Mutations in a minibinder against a Corynebacterium YraN family protein

The starting design is a 90-residue minibinder that lays its first strand along a strand of the target, a Corynebacterium YraN family protein, and rests its first helix against a target helix. All structures and binding effects here come from computation, not measurement.

Target sequence: MPAPILSTHNRHTDTWQPQPDPHNDALQLDAHELGRRGEEAAARFLQRHGYTIIERNVRNVAGEIDIIAAIPNTNTLAFVEVKTRRDDSYGAADAIDPAKFNRMRKAAYVWLRGKPRVTVRFDAIIILARTLKQAELTWYQEVDRGAR

Starting design: MKRLKIGKVRLIIANEKDGDTLDSVKVLDENNPDAPVESYLYADDGDISAKTLKDYFDAFTPFFDEEAKKLFKKFLKKYKKENGLDDDED

A model of the two together, with the target as the first chain:
């Protein structure tokens, strides 16, 4: 007989915590491949939310931009820094390199020259791929680096 | 400094016990007001569309091993059947 699973479960149980696993099944990838996979995941996630990917891996005299995406139903472009980690340090969001992010901001304004006027937004996407069976993406919009 | 956290998406594809099928997956999506809040999603729940669940998996697939992929594919099949969604979106 199939188990009776017709009743509604309480979906707010005790918070599940990842076990402090020594990463027995963690990804065995070098930093370049991990970064490439993270950028692909970020692009797919943005598209899932209706964003249109304009360009990826832009490099110019001022720096690098991982993803340029158009925000749906707006005249705004999001310039997105993507960072991918294997460890479980939640300091990853706080470990966004301010100098690198500043270079991306400058690279964005270089990229915008000669293009139609748009509003700009600077974002960060942090991906944590701790094991081969779990992954986490955190998206920060409007990262402001002391604008003034 | 201003920083607006829009949300976190987490997908965990594992059974608590050994088994050849996955009864549930653990999903968190802070960007979806109708999504479960870091809880188990059972095959008969229907709280998330099968397309949305597949989109989460597809985004993270580069990080999953073959066992996780196999378990998720079986779960998604059961999820579609339990929720009357036999249309194939593979």
């Amino acid at each position: 007989m199939p188990a009776p699973i017709l009743s509604t479960h309480n979906r707010h149980t005790d918070t599940w915590q990842p076990q402090p696993d020594p990463h027995n099944d963690a990804l065995q990838l070098d930093a370049h491949e991990l970064g490439r996979r993270g950028e692909e995941a970020a692009a797919r996630f943005l598209q899932r939310h209706g964003y249109t990917i304009i360009e990826r891996n832009v490099r110019n005299v001022a720096g690098e931009i991982d993803i340029i995406a158009a925000i749906p139903n707006t005249n705004t472009l999001a310039f997105v820094e993507v960072k991918t980690r294997r460890d479980d340090s939640y300091g990853a969001a706080d470990a966004i390199d301010p100098a690198k992010f500043n270079r991306m901001r400058k690279a964005a304004y270089v990229w915008l020259r000669g293009k139609p006027r748009v509003t700009v937004r600077f974002d960060a996407i942090i991906i944590l791929a701790r094991t081969l069976k779990q992954a986490e993406l955190t998206w920060y919009q409007e990262v402001d680096r002391g604008a003034r | 400094m201003k920083r607006l956290k829009i949300g976190k998406v987490r997908l965990i594809i594992a059974n608590e016990k050994d088994g050849d099928t996955l009864d549930s997956v653990k999903v968190l999506d802070e960007n979806n007001p109708d999504a479960p809040v870091e809880s188990y999603l059972y095959a008969d729940d229907g709280d998330i569309s099968a397309k949305t669940l597949k989109d989460y998996f597809d985004a993270f697939t580069p990080f999953f091993d073959e066992e996780a992929k196999k378990l998720f594919k079986k779960f998604l099949k059961k999820y579609k059947k339990e929720n009357g969604l036999d249309d194939d979106e593979d």

Mutations are always in the binder, and each design is built from and compared with the running best, initially the starting design.

The first design, A68D, changes a second-helix alanine lying against the target's Lys133. It scores far below the starting design and has no reliable pose. Although aspartate could pair with lysine, it may be too large or polar here.

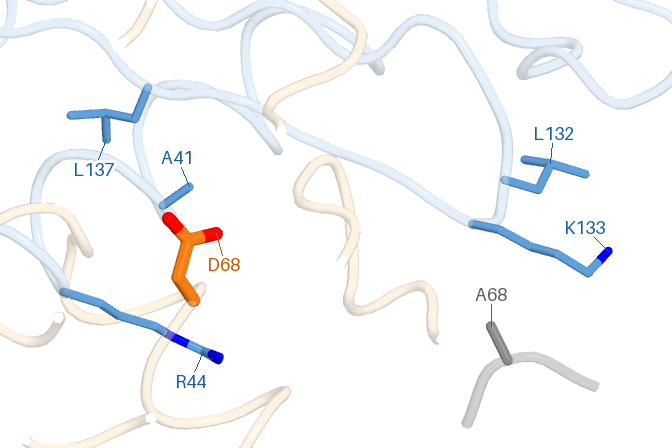
A68D overlaid on the earlier pose near target Leu132 and Lys133, with the old side chain gray, the new one orange and target residues blue. These views use one predicted model apiece and draw its polar contacts as dashes; the text follows the consensus of the predictions, so the two can differ.

F64V replaces a loop phenylalanine that contacts target Lys133, Gln134 and Ala135. Predicted affinity is much lower, and the binder's placement becomes uncertain. Valine probably cannot cover the same surface as the ring.

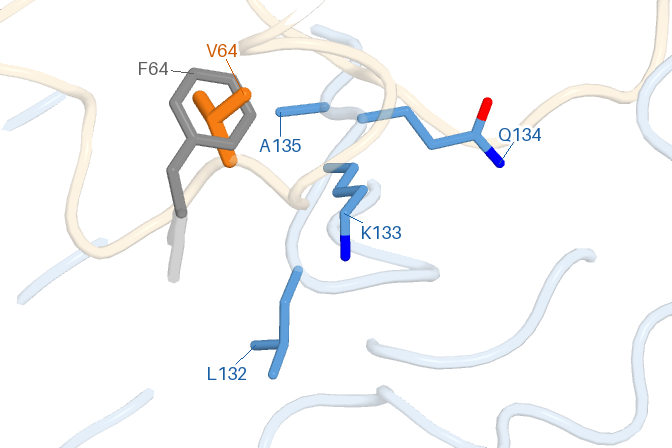
F64V overlaid on the earlier pose, with target Leu132 to Ala135.

K8R alters a first-strand lysine that forms a salt bridge with target Glu136. Computed binding goes down, with no dependable pose. Arginine keeps the charge, so its bulkier tip may be responsible.

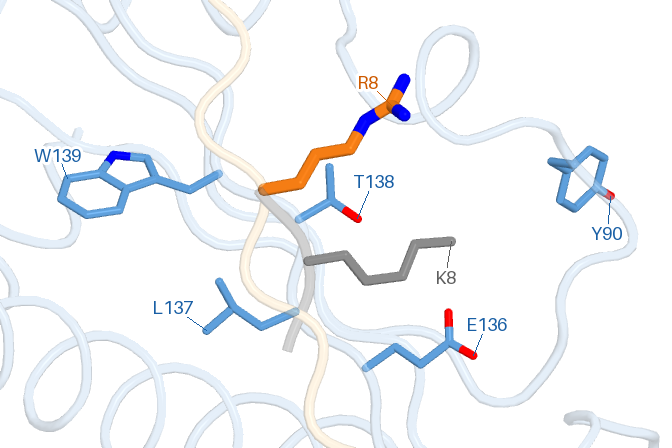
K8R beside target Glu136, Thr138 and Trp139.

In the first helix, T52L replaces a threonine that touches and hydrogen-bonds to target Arg48. This design is expected to be a weaker binder, and its position is unresolved. Leucine has no hydroxyl to offer the arginine, which may matter.

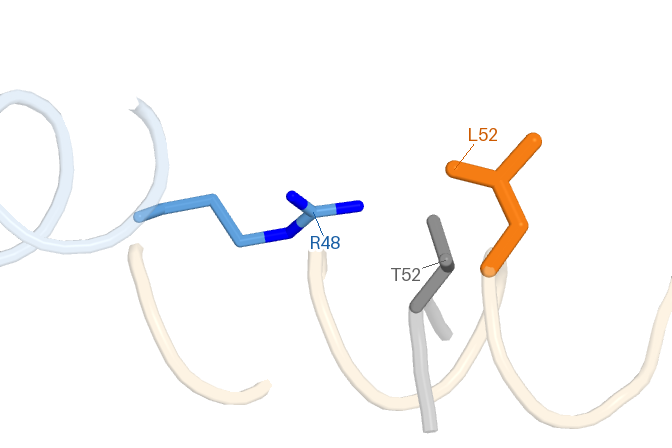
T52L beside target Arg48.

F64L puts leucine in place of the ring that meets target Lys133 to Ala135. The design scores far below the running best, again without a trustworthy pose. A longer aliphatic side chain apparently cannot replace the flat ring either.

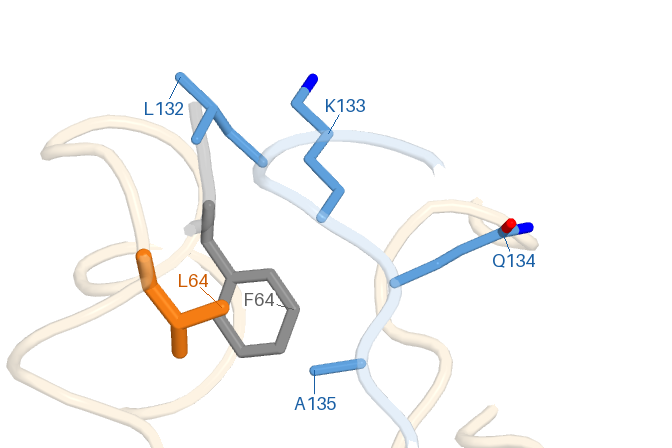
F64L overlaid near target Leu132 to Ala135.

D44E lengthens a loop aspartate that has no lasting contact with the target. Predicted affinity is lower and the pose is uncertain. The contacts offer no explanation.

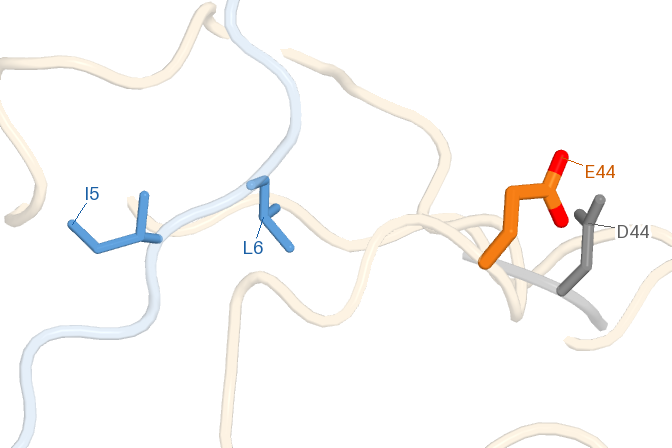
D44E with target Ile5 and Leu6.

A14E adds a charge at a loop alanine that only grazes target Lys133. Computed binding goes down. Glu14 forms no stable contact, and although the binder's Ala59 and Phe64 gain contacts, its Leu4 loses a backbone hydrogen bond to target Gln141. Loosening at that end of the strand may outweigh the gains.

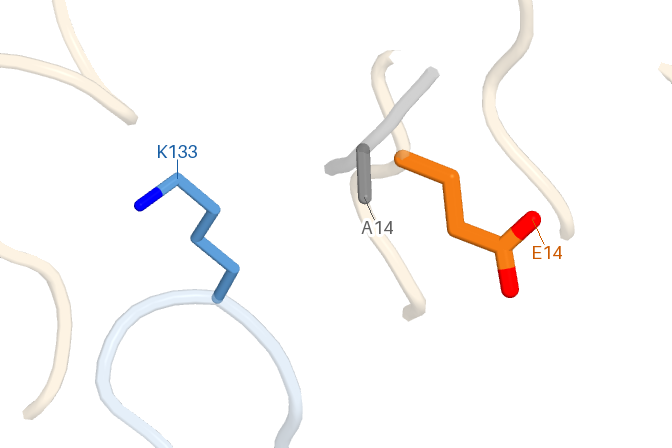
A14E near target Lys133.

A35L and Y42K together change two loop residues, neither in sustained contact with the target. The design scores above the starting design and becomes the running best, carrying both forward. Neither new residue engages the target, while contact with target Ala135 passes from the binder's Phe64 to Phe63. The benefit is probably indirect and cannot be assigned to either mutation.

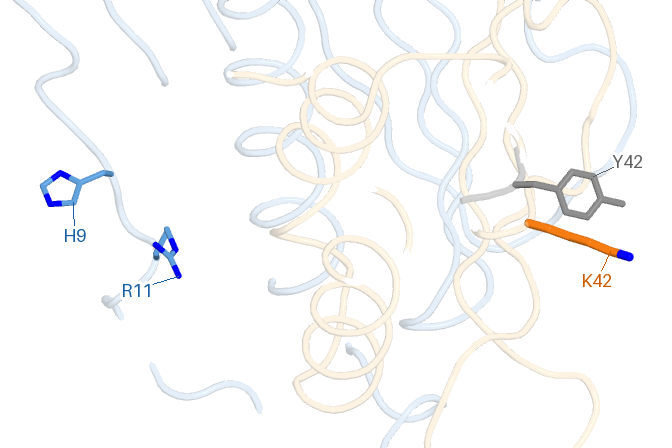
Y42K with target His9 and Arg11.

G7T adds a side chain to a strand glycine whose backbone hydrogen-bonds to target Trp139. Predicted affinity is lower. Thr7 keeps the bond and touches the tryptophan, but the bond between binder Leu4 and target Gln141 disappears, among other shifts. A side chain here may disturb the strand pairing.

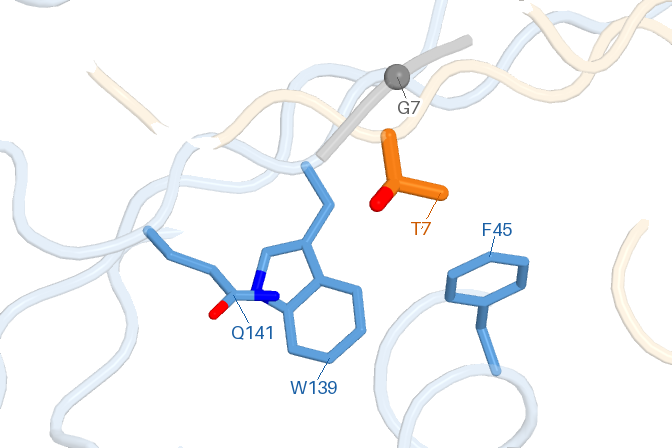
G7T among target Phe45, Trp139 and Gln141.

I6L changes a strand isoleucine that contacts target Trp139 and Gln141 and shares a backbone hydrogen bond with Trp139. The design is expected to be a weaker binder. Leu6 touches only target Tyr140 and loses the bond. Isoleucine's beta branch, which favors strands, may help hold this segment in place.

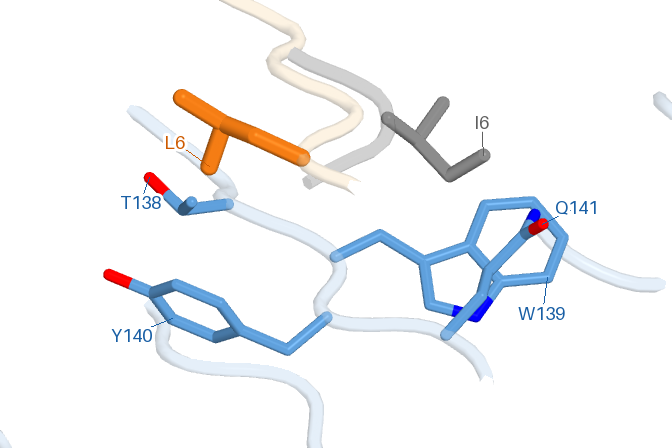
I6L alongside target Thr138 to Gln141.

A59V enlarges a first-helix alanine that rests against target Phe45. Computed binding goes up, and Val59 joins the running best. It keeps the same partner, and its extra methyl groups plausibly fill the space beside the aromatic ring more fully.

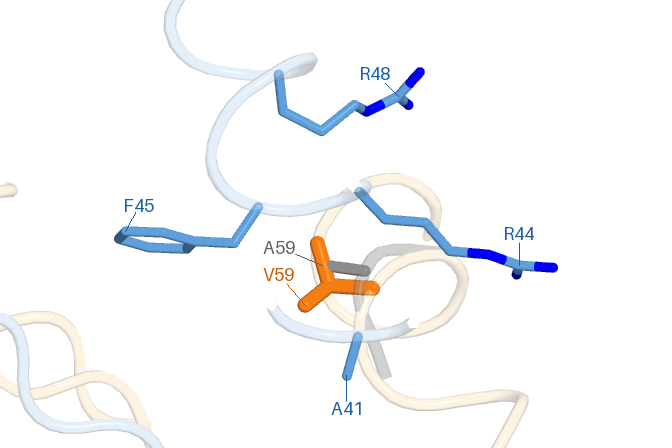
A59V facing target Ala41, Arg44, Phe45 and Arg48.

L4N replaces a strand leucine that, in the running best, only brushes target Tyr140 and Gln141. The design scores far below the running best. Asn4 makes only glancing contacts, the binder shifts, and its Glu67 loses a salt bridge to target Lys133. Asparagine's low preference for strands may unsettle the pairing.

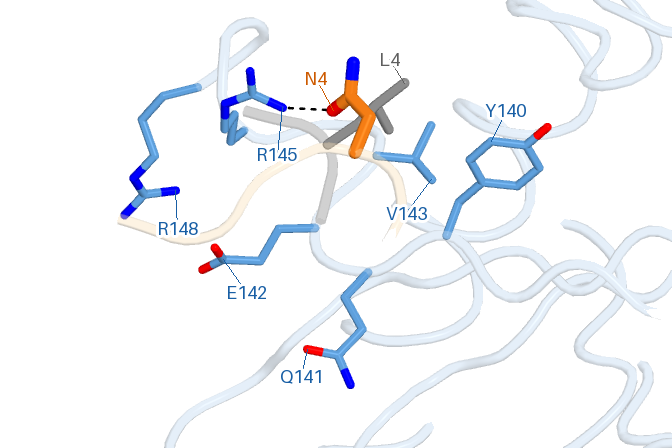
L4N near target Tyr140 to Val143 and Arg145.

The next design combines G7T, at the glycine bonded to target Trp139, with D65S, at a loop aspartate that bonds to the backbone of target Leu132 and forms a salt bridge with Lys133. Predicted affinity is much lower. Thr7 again touches Trp139 and Ser65 keeps the backbone bond, but Lys133 loses its salt bridges to both binder positions 65 and 67. This probably adds to the cost of G7T, though D65S is not tested alone.

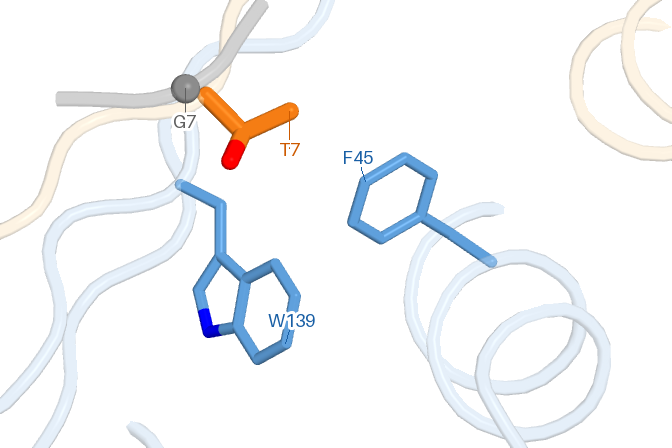
G7T beside target Phe45 and Trp139.

L11F and F63Y change a strand leucine, backbone-bonded to target Ala135, and a helix phenylalanine nestled among target Leu34, Arg37, Gly38, Ala41, Thr84, Ile127, Ala129 and Ala135. Computed binding goes down sharply, and no convincing pose emerges. A hydroxyl may fit poorly in this largely nonpolar pocket, but the larger Phe11 could equally be responsible.

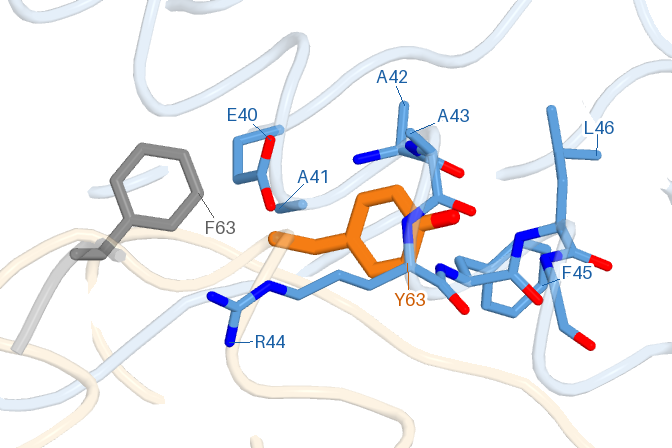
F63Y overlaid on the earlier pose, with target Glu40 to Gln47.

G7H and P62K alter the glycine paired with target Trp139 and a helix proline that touches target Arg37, Glu40 and Arg44, with a backbone hydrogen bond to Arg37. This design is expected to be a much weaker binder. His7 touches target Phe45 and Trp139 and hydrogen-bonds to His49, but Lys62 retains only Arg37, and binder Asp58 loses its bond to Arg44. Either mutation could be displacing the helix.

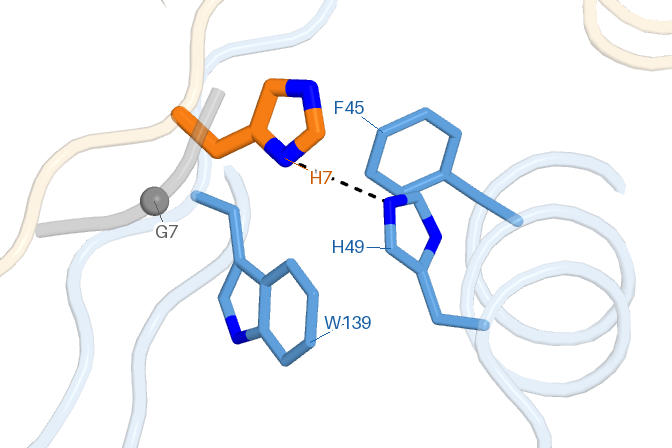
G7H among target Phe45, His49 and Trp139.

F64I substitutes isoleucine for the phenylalanine, which now contacts target Lys133 and Gln134. Predicted affinity is far lower. Ile64 only skims target Leu132, while binder Asp65 loses its backbone bond to Leu132 and binder Lys8 its salt bridge to Glu136. With the valine and leucine results, this suggests that the ring's shape matters beyond its hydrophobicity.

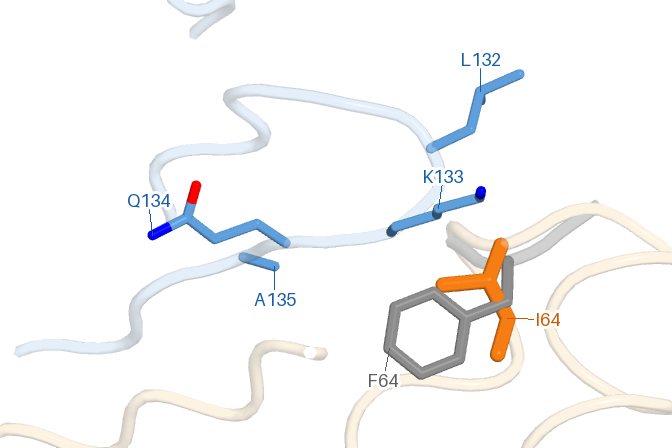
F64I beside target Leu132 to Ala135.

S39K changes a third-strand serine that makes no persistent target contact. The design scores above the running best and replaces it. Lys39 does not engage the target either, so the contacts leave the gain unexplained.

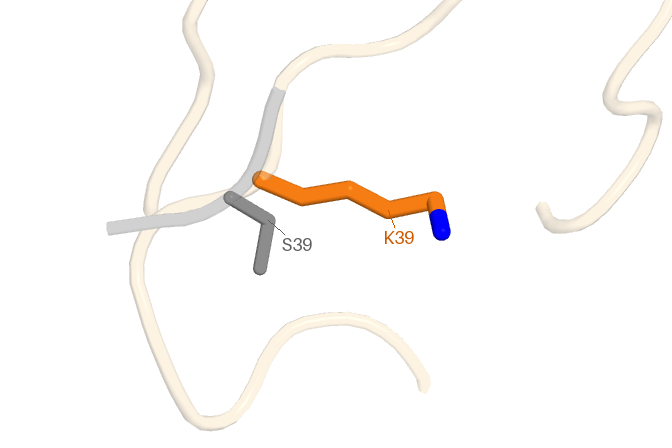
S39K, with no target residue close enough to draw.

L4K replaces the leucine whose backbone, in the current running best, hydrogen-bonds to target Gln141. Computed binding is essentially unchanged, and the running best keeps Leu4. Lys4 preserves the bond. Lysine suits a strand better than asparagine does, so backbone geometry probably matters more here than hydrophobicity.

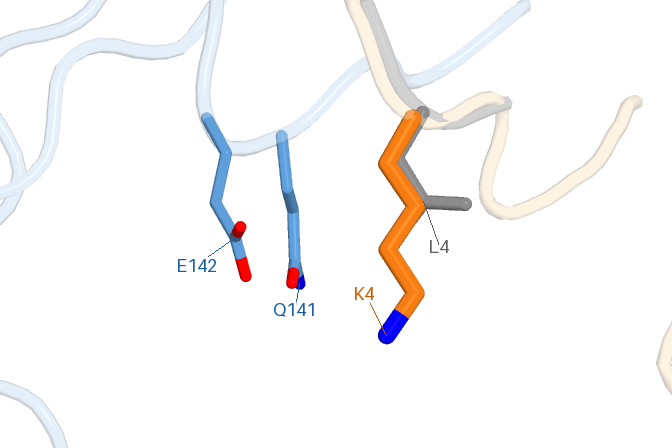
L4K next to target Gln141 and Glu142.

P62I replaces the proline set against target Arg37, Glu40 and Arg44. The design is expected to be a far weaker binder. Ile62 keeps Arg37 and Glu40 but loses Arg44, and the binder's first three residues lose contacts with target Pro98, Asp144 and Val143. Lys62 also lost Arg44, suggesting that proline's compact, rigid ring helps seat the helix.

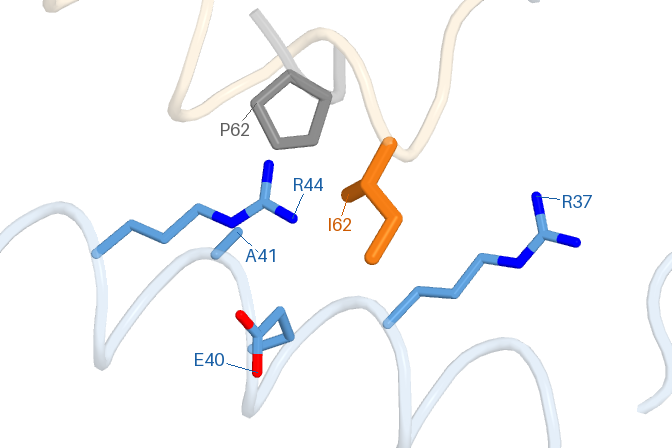
P62I facing target Arg37, Glu40, Ala41 and Arg44.

The best design overall carries A35L, S39K, Y42K and A59V. It scores far above the starting design, and its interface is predicted with confidence. Of the four new residues, only Val59 contacts the target, meeting Ala41, Arg44 and Phe45.

Final design: MKRLKIGKVRLIIANEKDGDTLDSVKVLDENNPDLPVEKYLKADDGDISAKTLKDYFDVFTPFFDEEAKKLFKKFLKKYKKENGLDDDED

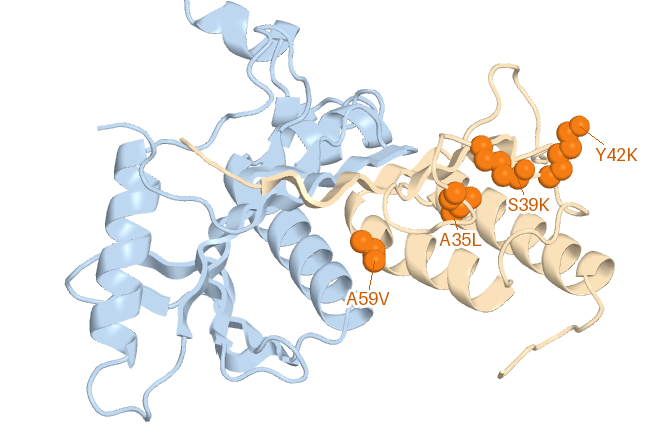
The final complex, with the target pale blue, the binder pale orange and the side chains that differ from the start as orange spheres.

For this target, the predictions favor a binder whose residues 2 to 13 pair through their backbone with the target between Asp144 and Lys133. That strand does best with a strand-compatible residue at position 4, isoleucine at 6, glycine at 7 and lysine at 8, where Lys8 and Arg10 pair with target Glu136. The first helix needs a small hydrophobic residue at 59, preferably valine, and proline at 62, while Phe63 fills the pocket around target Leu34, Ile127 and Ala129. Beyond it, the favored arrangement is an aromatic ring at 64, acidic residues at 65 and 67 and alanine at 68, all against target Lys133.

The predictions argue against asparagine at binder position 4, added bulk at 7, acids at 14 or 68, leucine at 52, and aliphatic replacements for Pro62 or Phe64. Even conservative swaps such as I6L, K8R and D44E lower predicted affinity, while positions away from the interface can also raise it for reasons the contacts do not reveal.